Mutations in a nanobody designed against a Nocardia Ig-like domain-containing protein

The starting design was a 116-residue nanobody (VHH) modelled on an Ig-like domain-containing protein from Nocardia, of which the sequence below may be a single domain. Every structure and binding effect described here was predicted by computation, and none was measured.

Target: MRIGYIASACLLLAATSVGQALCSGSAAAATPSNCTSSLVGRGAMAYCADSNGGSYRATAICVSFDGTQQIPRSAPNWVYDGSSLVTCPEFTVETTAGIETRDY

Starting design: QVQLQESGGGLVQAGGSLRLSCVASGRTDGIDVNVWFRQAPGKERKFVAAIEGGRTLYAESVKGRFTISRDNAKNTVHLQMNSLKPEDTAVYYCHSMDSRVRAEYWGKGTQVTVSS

Co-folded model of the target and the binder:
Amino acid sequence: MRIGYIASACLLLAATSVGQALCSGSAAAATPSNCTSSLVGRGAMAYCADSNGGSYRATAICVSFDGTQQIPRSAPNWVYDGSSLVTCPEFTVETTAGIETRDY
Amino acid sequence: QVQLQESGGGLVQAGGSLRLSCVASGRTDGIDVNVWFRQAPGKERKFVAAIEGGRTLYAESVKGRFTISRDNAKNTVHLQMNSLKPEDTAVYYCHSMDSRVRAEYWGKGTQVTVSS
């Protein structure tokens, strides 16, 4: 009863992690960690050094030129590694960079 | 660096017209957004019009009366103001942005006064 448990969880985690040791139970997917975001160009970028089997995407708060609307934008795709990019619409100013994460 | 200089303000009767100009000097080749703001005495600075990538946006209060345009050869942005009203009285500011290097620039403003 313990063999299928340990072998499956450890193999899946090892396949998704670079050379990392084993885990048991529900460690197959978790929220990304070691994440950074910044304003870039007309929007924002996000990057997480450790996806942990989860995914992430860049977010931005885009403020209309008259200051009356704050428009949240999210990158259209979720990523498991590398940079995520989001662009603010025309006639807005990018003011805040952020990151959305999920454990799948 | 970029410097912006507005001109064309003045006193005009209601129903009249004025044309504002904003000339940019310095390293202007990266400017991709140009905006006009205005500020009446004792009021917050308010958006008037913008031009970005050949597309334009106007505040509702000026739509149909004001026209923003850009002459790239002269590094100049214009605001044609028609059918002026006393409520258009304000200092008008030119604002430019270079999104590649995330820089913004402001002019010193030009006074527009519309008498009834």

Residues are numbered sequentially along each chain, without an antibody numbering scheme. Binder V33 and V35 (CDR1), F47 (framework), A50 (CDR2) and M97 (CDR3) surrounded F65 in a target loop, with F47 also reaching target D66. Binder A50, E52, R55 and L57 of CDR2 lay against target F91, while E52 formed a salt bridge with target R42 and R55 formed one with target E90. In CDR3, S99 rested on target R42, and R102 reached the target strand residues L39 and E94. Each mutant was made from, and compared with, the best design so far, called the working design.

The first mutant carried E52M in CDR2. Besides pairing with target R42, the glutamate had contacted target E90 and F91 and hydrogen-bonded to the F91 backbone. The mutation was predicted to impair binding and was dropped. The mutant could not be placed reliably on the target. Methionine lacks the carboxylate for those polar interactions, which probably explains the loss.

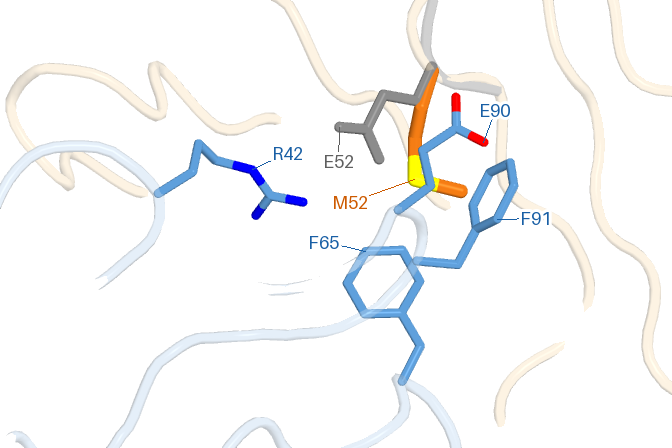
Binder E52M laid onto the earlier design's pose near target R42, F65, E90 and F91, with the old side chain gray, the new one orange and target residues blue. These views use one predicted model apiece and draw its polar contacts as dashes; only those that persist from model to model count as bonds in the text.

S99G removed the CDR3 side chain that had rested on target R42. The modelled interface improved, and this mutant became the working design. G99 only grazed target G41 and R42, but binder D32 gained a salt bridge with R42 and binder R102 gained contact with G41. The missing side chain, or glycine's backbone freedom, may have let these neighbours settle closer.

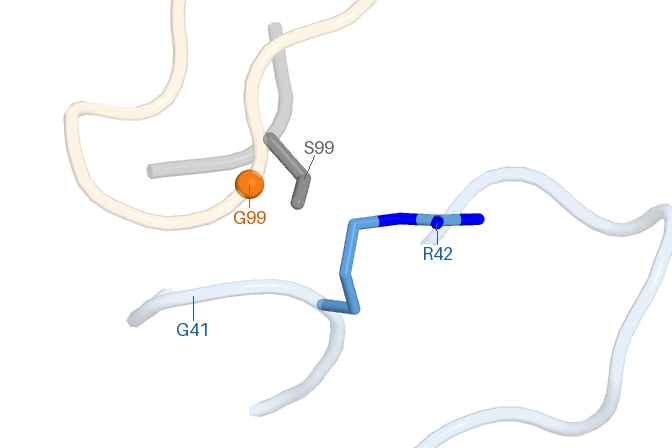
Binder S99G beside target G41 and R42.

D32S in CDR1 and E52P in CDR2 together replaced both acids paired with target R42, including the one bonded to the target F91 backbone. This mutant was predicted to bind much more weakly and was discarded. Its position on the target was uncertain. Leaving R42 without either partner is a plausible cause, and proline may also have distorted CDR2, but the two mutations cannot be separated.

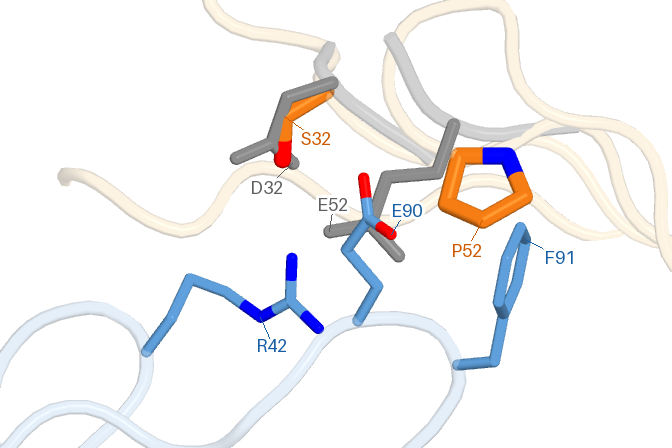
Binder E52P and D32S laid onto the earlier design's pose near target R42, E90 and F91.

R102M changed the CDR3 arginine that lay along target L39, V40 and G41, hydrogen-bonded to the G41 backbone and formed a salt bridge with target E94. The modelled interface deteriorated sharply, so arginine stayed. No dependable binding arrangement emerged. Methionine offers a long nonpolar chain but no charge or hydrogen-bond donor, which suggests that nonpolar contact alone was insufficient here.

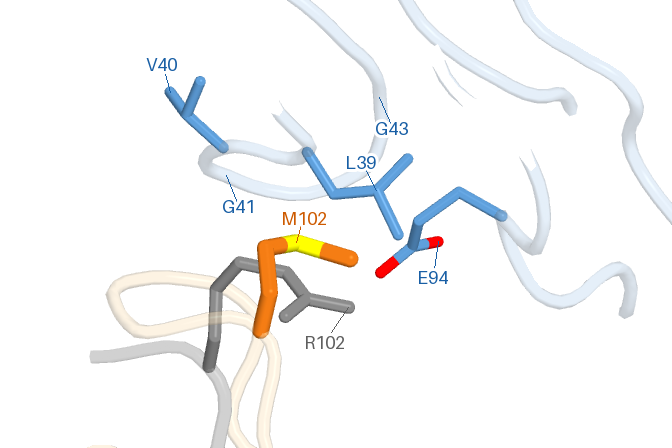
Binder R102M with target L39, V40, G41, G43 and E94.

R102Y put an aromatic ring in place of the same arginine, which spanned target L39 to G41 and E94. It was predicted to weaken binding greatly and was rejected. Again the complex had no well-defined arrangement. Tyrosine can donate a hydrogen bond, but it is rigid and uncharged, and presumably could not both follow the target chain and pair with E94.

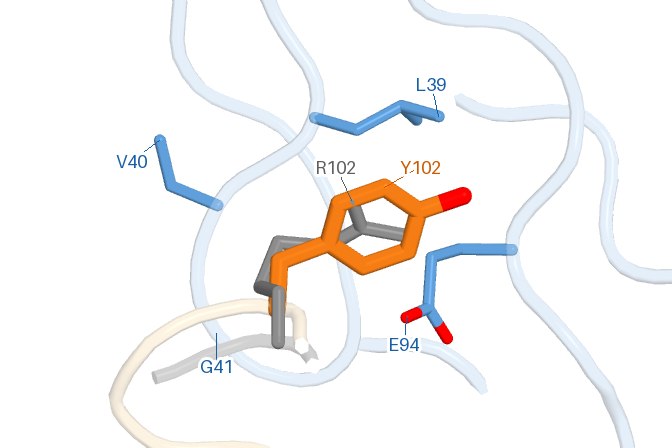
Binder R102Y with target L39, V40, G41 and E94.

V35L enlarged a CDR1 side chain that touched target F65. The mutant was predicted to bind more tightly and became the working design. L35 had the same partner, so its extra carbon and longer reach probably gave a closer fit against the phenyl ring.

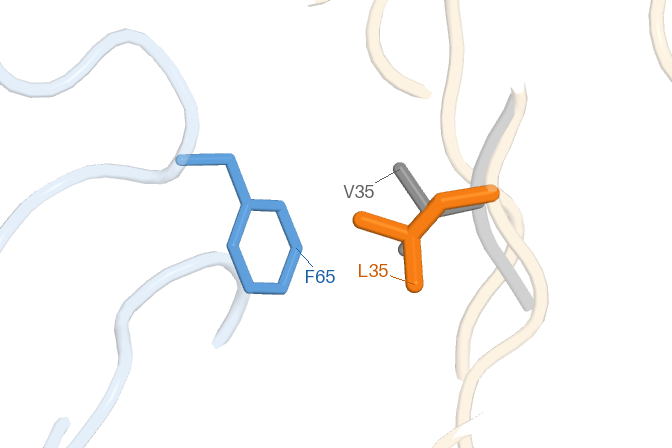
Binder V35L next to target F65.

L35G and R55F were then combined, altering the CDR1 leucine against target F65 and the CDR2 arginine paired with target E90. They were predicted to impair binding severely, and neither was kept. The mutant found no reliable placement. Glycine would leave a gap beside F65 and phenylalanine cannot form a salt bridge, so either or both may have been responsible.

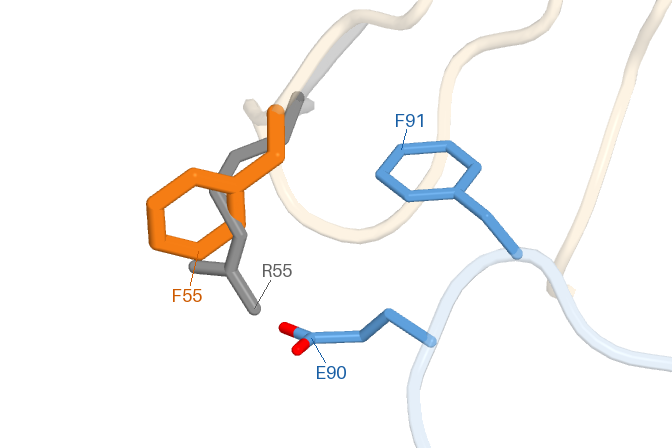
Binder R55F near target E90 and F91.

Another double mutant carried G53N in CDR2 and M97R in CDR3. The glycine had made no consistent target contact, whereas the methionine had touched target F65 and V93. The pair was predicted to strengthen binding, and both mutations entered the working design. N53 formed a hydrogen bond with target E90. R97 kept the V93 contact, lost F65 and brought its positive charge close to target R42. The new hydrogen bond may have outweighed that repulsion, but neither mutation was tested alone.

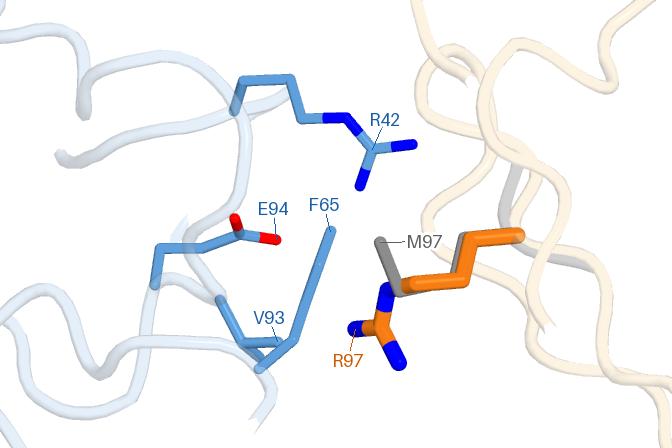
Binder M97R among target R42, F65, V93 and E94.

V101T introduced a hydroxyl group at a CDR3 position with no lasting target contact. The modelled interface improved, and the mutation was carried forward. T101 also stayed clear of the target, although the adjacent binder R102 now lay against target E94 as well as pairing with its charge. An indirect effect on the loop is possible, but the contacts do not establish the cause.

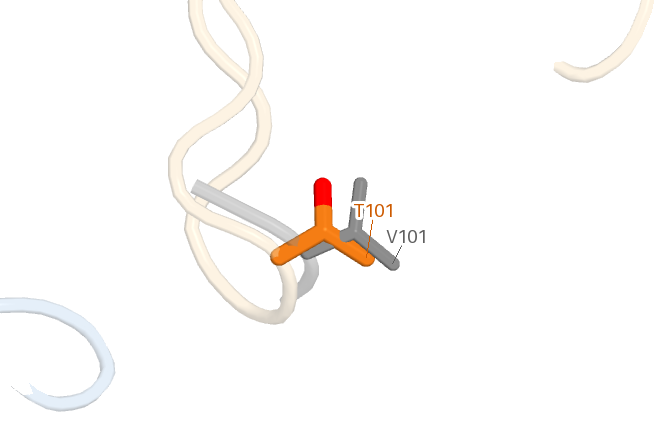
Binder V101T, with no target residue close enough to be drawn.

G99M and R102Q changed two CDR3 residues, the glycine that grazed target G41 and R42 and the arginine that contacted target L39 to G41 and E94. Binding was predicted to be far weaker, and the working design was unchanged. Q102 hydrogen-bonded to the G41 backbone and to E94, but lacked the salt bridge and the contacts with L39 and V40. M99 rested on R42, which now paired with binder E52 instead of binder D32. Either the reduced hold at position 102 or the added bulk at position 99 could account for the result.

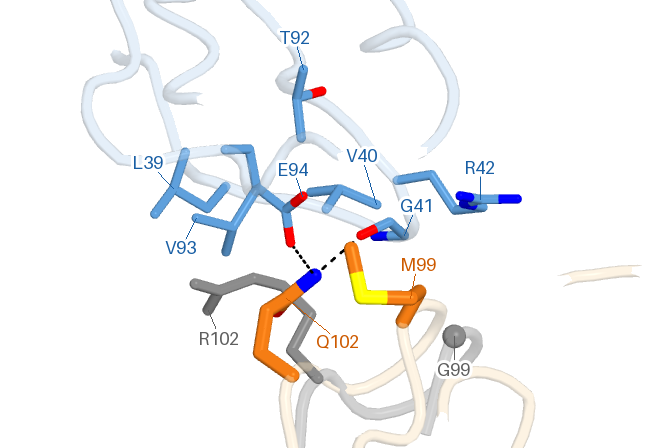
Binder R102Q and G99M with target L39 to R42 and T92 to E94.

L35F and G99L enlarged the CDR1 residue against target F65 and the CDR3 glycine beside target G41 and R42. The modelled interface deteriorated markedly, and both were discarded. F35 still touched F65, and L99 lay against R42 with a hydrogen bond between their backbones. However, R42 again exchanged binder D32 for binder E52, which also sat near the like charge of target E90, and binder A50 lost contact with target F91. Crowding at one or both sites may have shifted the interface.

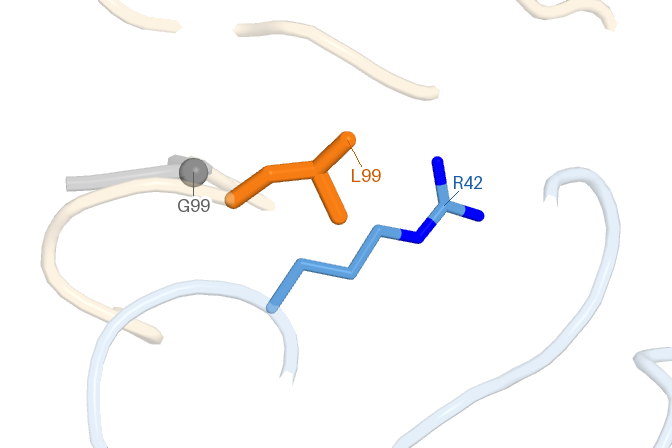
Binder G99L beside target R42.

R102T shortened the CDR3 side chain that ran along target L39, V40 and G41 to E94. This mutant was predicted to bind much more weakly and was not retained. T102 touched only G41. Binder R97 took over the salt bridge with E94, while binder E52 came near the like charge of target E90. Supplying a positive charge from elsewhere apparently could not replace the extended contact of R102.

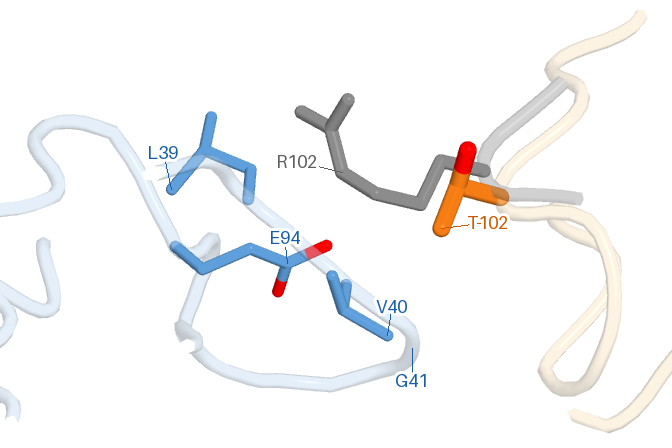
Binder R102T with target L39, V40, G41 and E94.

T56V exchanged a hydroxyl for a methyl group at a CDR2 position that only brushed target F91. Predicted binding was essentially unchanged, and the working design kept threonine. V56 made the same marginal contact, probably too little for the added hydrophobicity to matter.

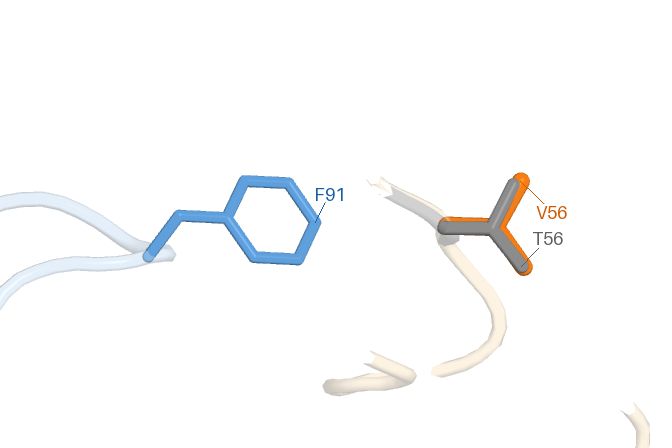
Binder T56V near target F91.

R55W replaced the CDR2 arginine that formed a salt bridge with target E90 and lay against target F91. It was predicted to weaken binding and was dropped. W55 kept the F91 contact but not the salt bridge. Binder E52 was now close to the like charge of E90, and binder R102 lay less closely against target E94. The arginine had probably both attracted E90 and offset the neighbouring acid, which an aromatic ring could not do.

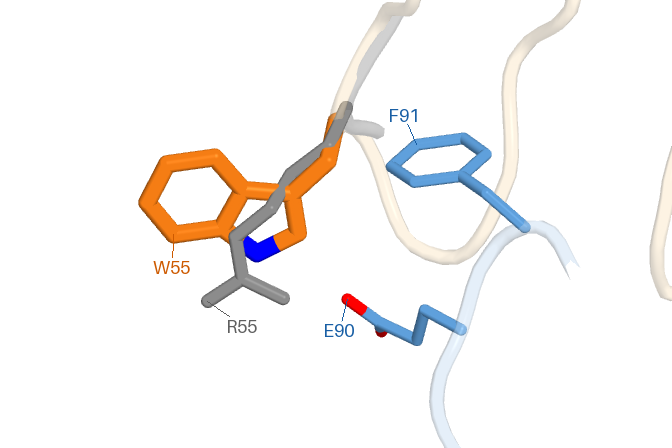
Binder R55W with target E90 and F91.

D32T and G99T altered the CDR1 aspartate paired with target R42 and the CDR3 glycine that lightly touched target G41 and R42. The combination was predicted to impair binding greatly and was rejected. T32 made no consistent target contact, while T99 rested on R42. Binder V33 lost target F65, and binder E52 faced the charge of target E90 without its former close fit. A new salt bridge from binder R97 to target E94 and a hydrogen bond from binder R102 to the G41 backbone did not compensate. As in the other mutants that enlarged G99, the D32 salt bridge was absent, although each had a second mutation that could share the blame.

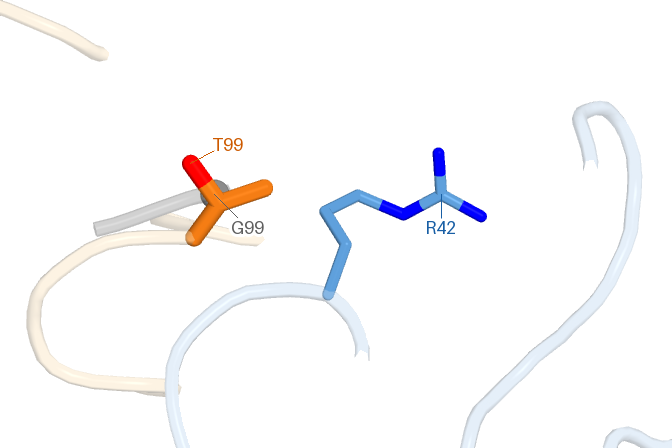
Binder G99T beside target R42.

R102K kept the positive charge of the CDR3 arginine that contacted target L39, V40, G41 and E94. The modelled interface deteriorated substantially, and arginine was retained. K102 preserved the E94 salt bridge and hydrogen-bonded to the G41 backbone, but no longer lay along L39 and V40. Binder E52 regained its pairing with target R42, and binder R97 was no longer close to that residue's charge. Charge alone therefore seemed insufficient, and arginine's reach and flat guanidinium group probably mattered too.

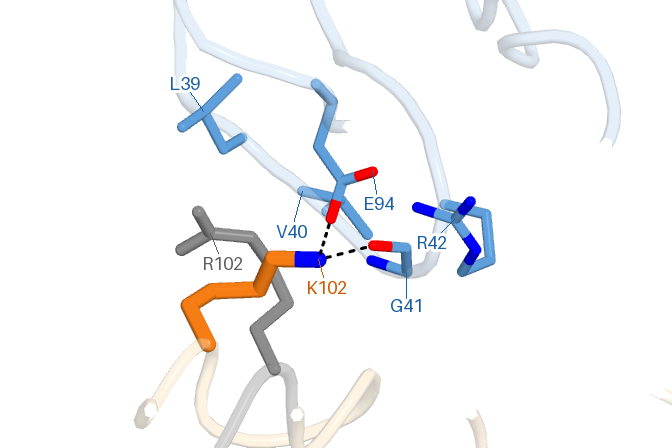
Binder R102K with target L39, V40, G41, R42 and E94.

R100S replaced a CDR3 arginine that had only skimmed target G41. The mutant was predicted to bind about as tightly as the working design and was not adopted. S100 skimmed G41 in the same way, suggesting that this side chain contributed little. Binder R102 lost its close fit against target E94 at no evident cost, which makes that contact a doubtful explanation for the earlier effect of V101T.

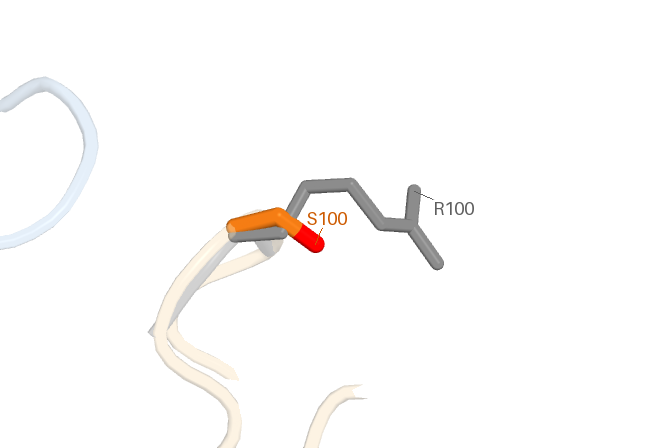
Binder R100S, with no target residue close enough to be drawn.

The best design overall was thus the working design carrying V35L, G53N, M97R, S99G and V101T. It was predicted to bind far more tightly than the starting design, and its interface was modelled with confidence.

Final design: QVQLQESGGGLVQAGGSLRLSCVASGRTDGIDVNLWFRQAPGKERKFVAAIENGRTLYAESVKGRFTISRDNAKNTVHLQMNSLKPEDTAVYYCHSRDGRTRAEYWGKGTQVTVSS

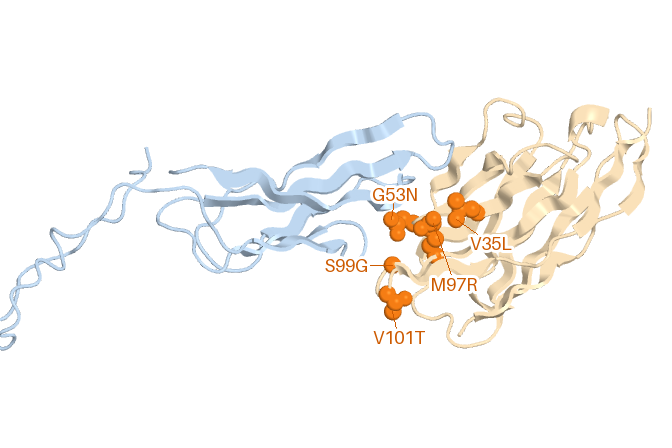
The whole final complex, with the target pale blue, the binder pale orange and the side chains that differ from the start shown as orange spheres.

For this target, the predictions favored a nonpolar surface around the loop phenylalanines F65 and F91, supplied by binder V33, L35, F47, A50 and L57, with leucine preferred to valine at position 35. Around these rings they favored complementary polar groups: binder D32 for target R42, binder E52 for the target F91 backbone, and binder R55 for target E90. Binder N53 at target E90 and R97 at target V93 were supported only as a pair. The clearest preference was for arginine at binder position 102, lying along target L39 to G41 and pairing with E94, where even lysine fell far short. Glycine was favored at binder position 99, next to target R42, and threonine at 101 for uncertain reasons, while positions 56 and 100 tolerated the substitutions tried. The predictions argued against replacing R102 or exchanging the charges of E52 and R55 for nonpolar groups. On the weaker evidence of double mutants, they also disfavored losing D32, adding bulk at position 99, and placing glycine or phenylalanine at position 35.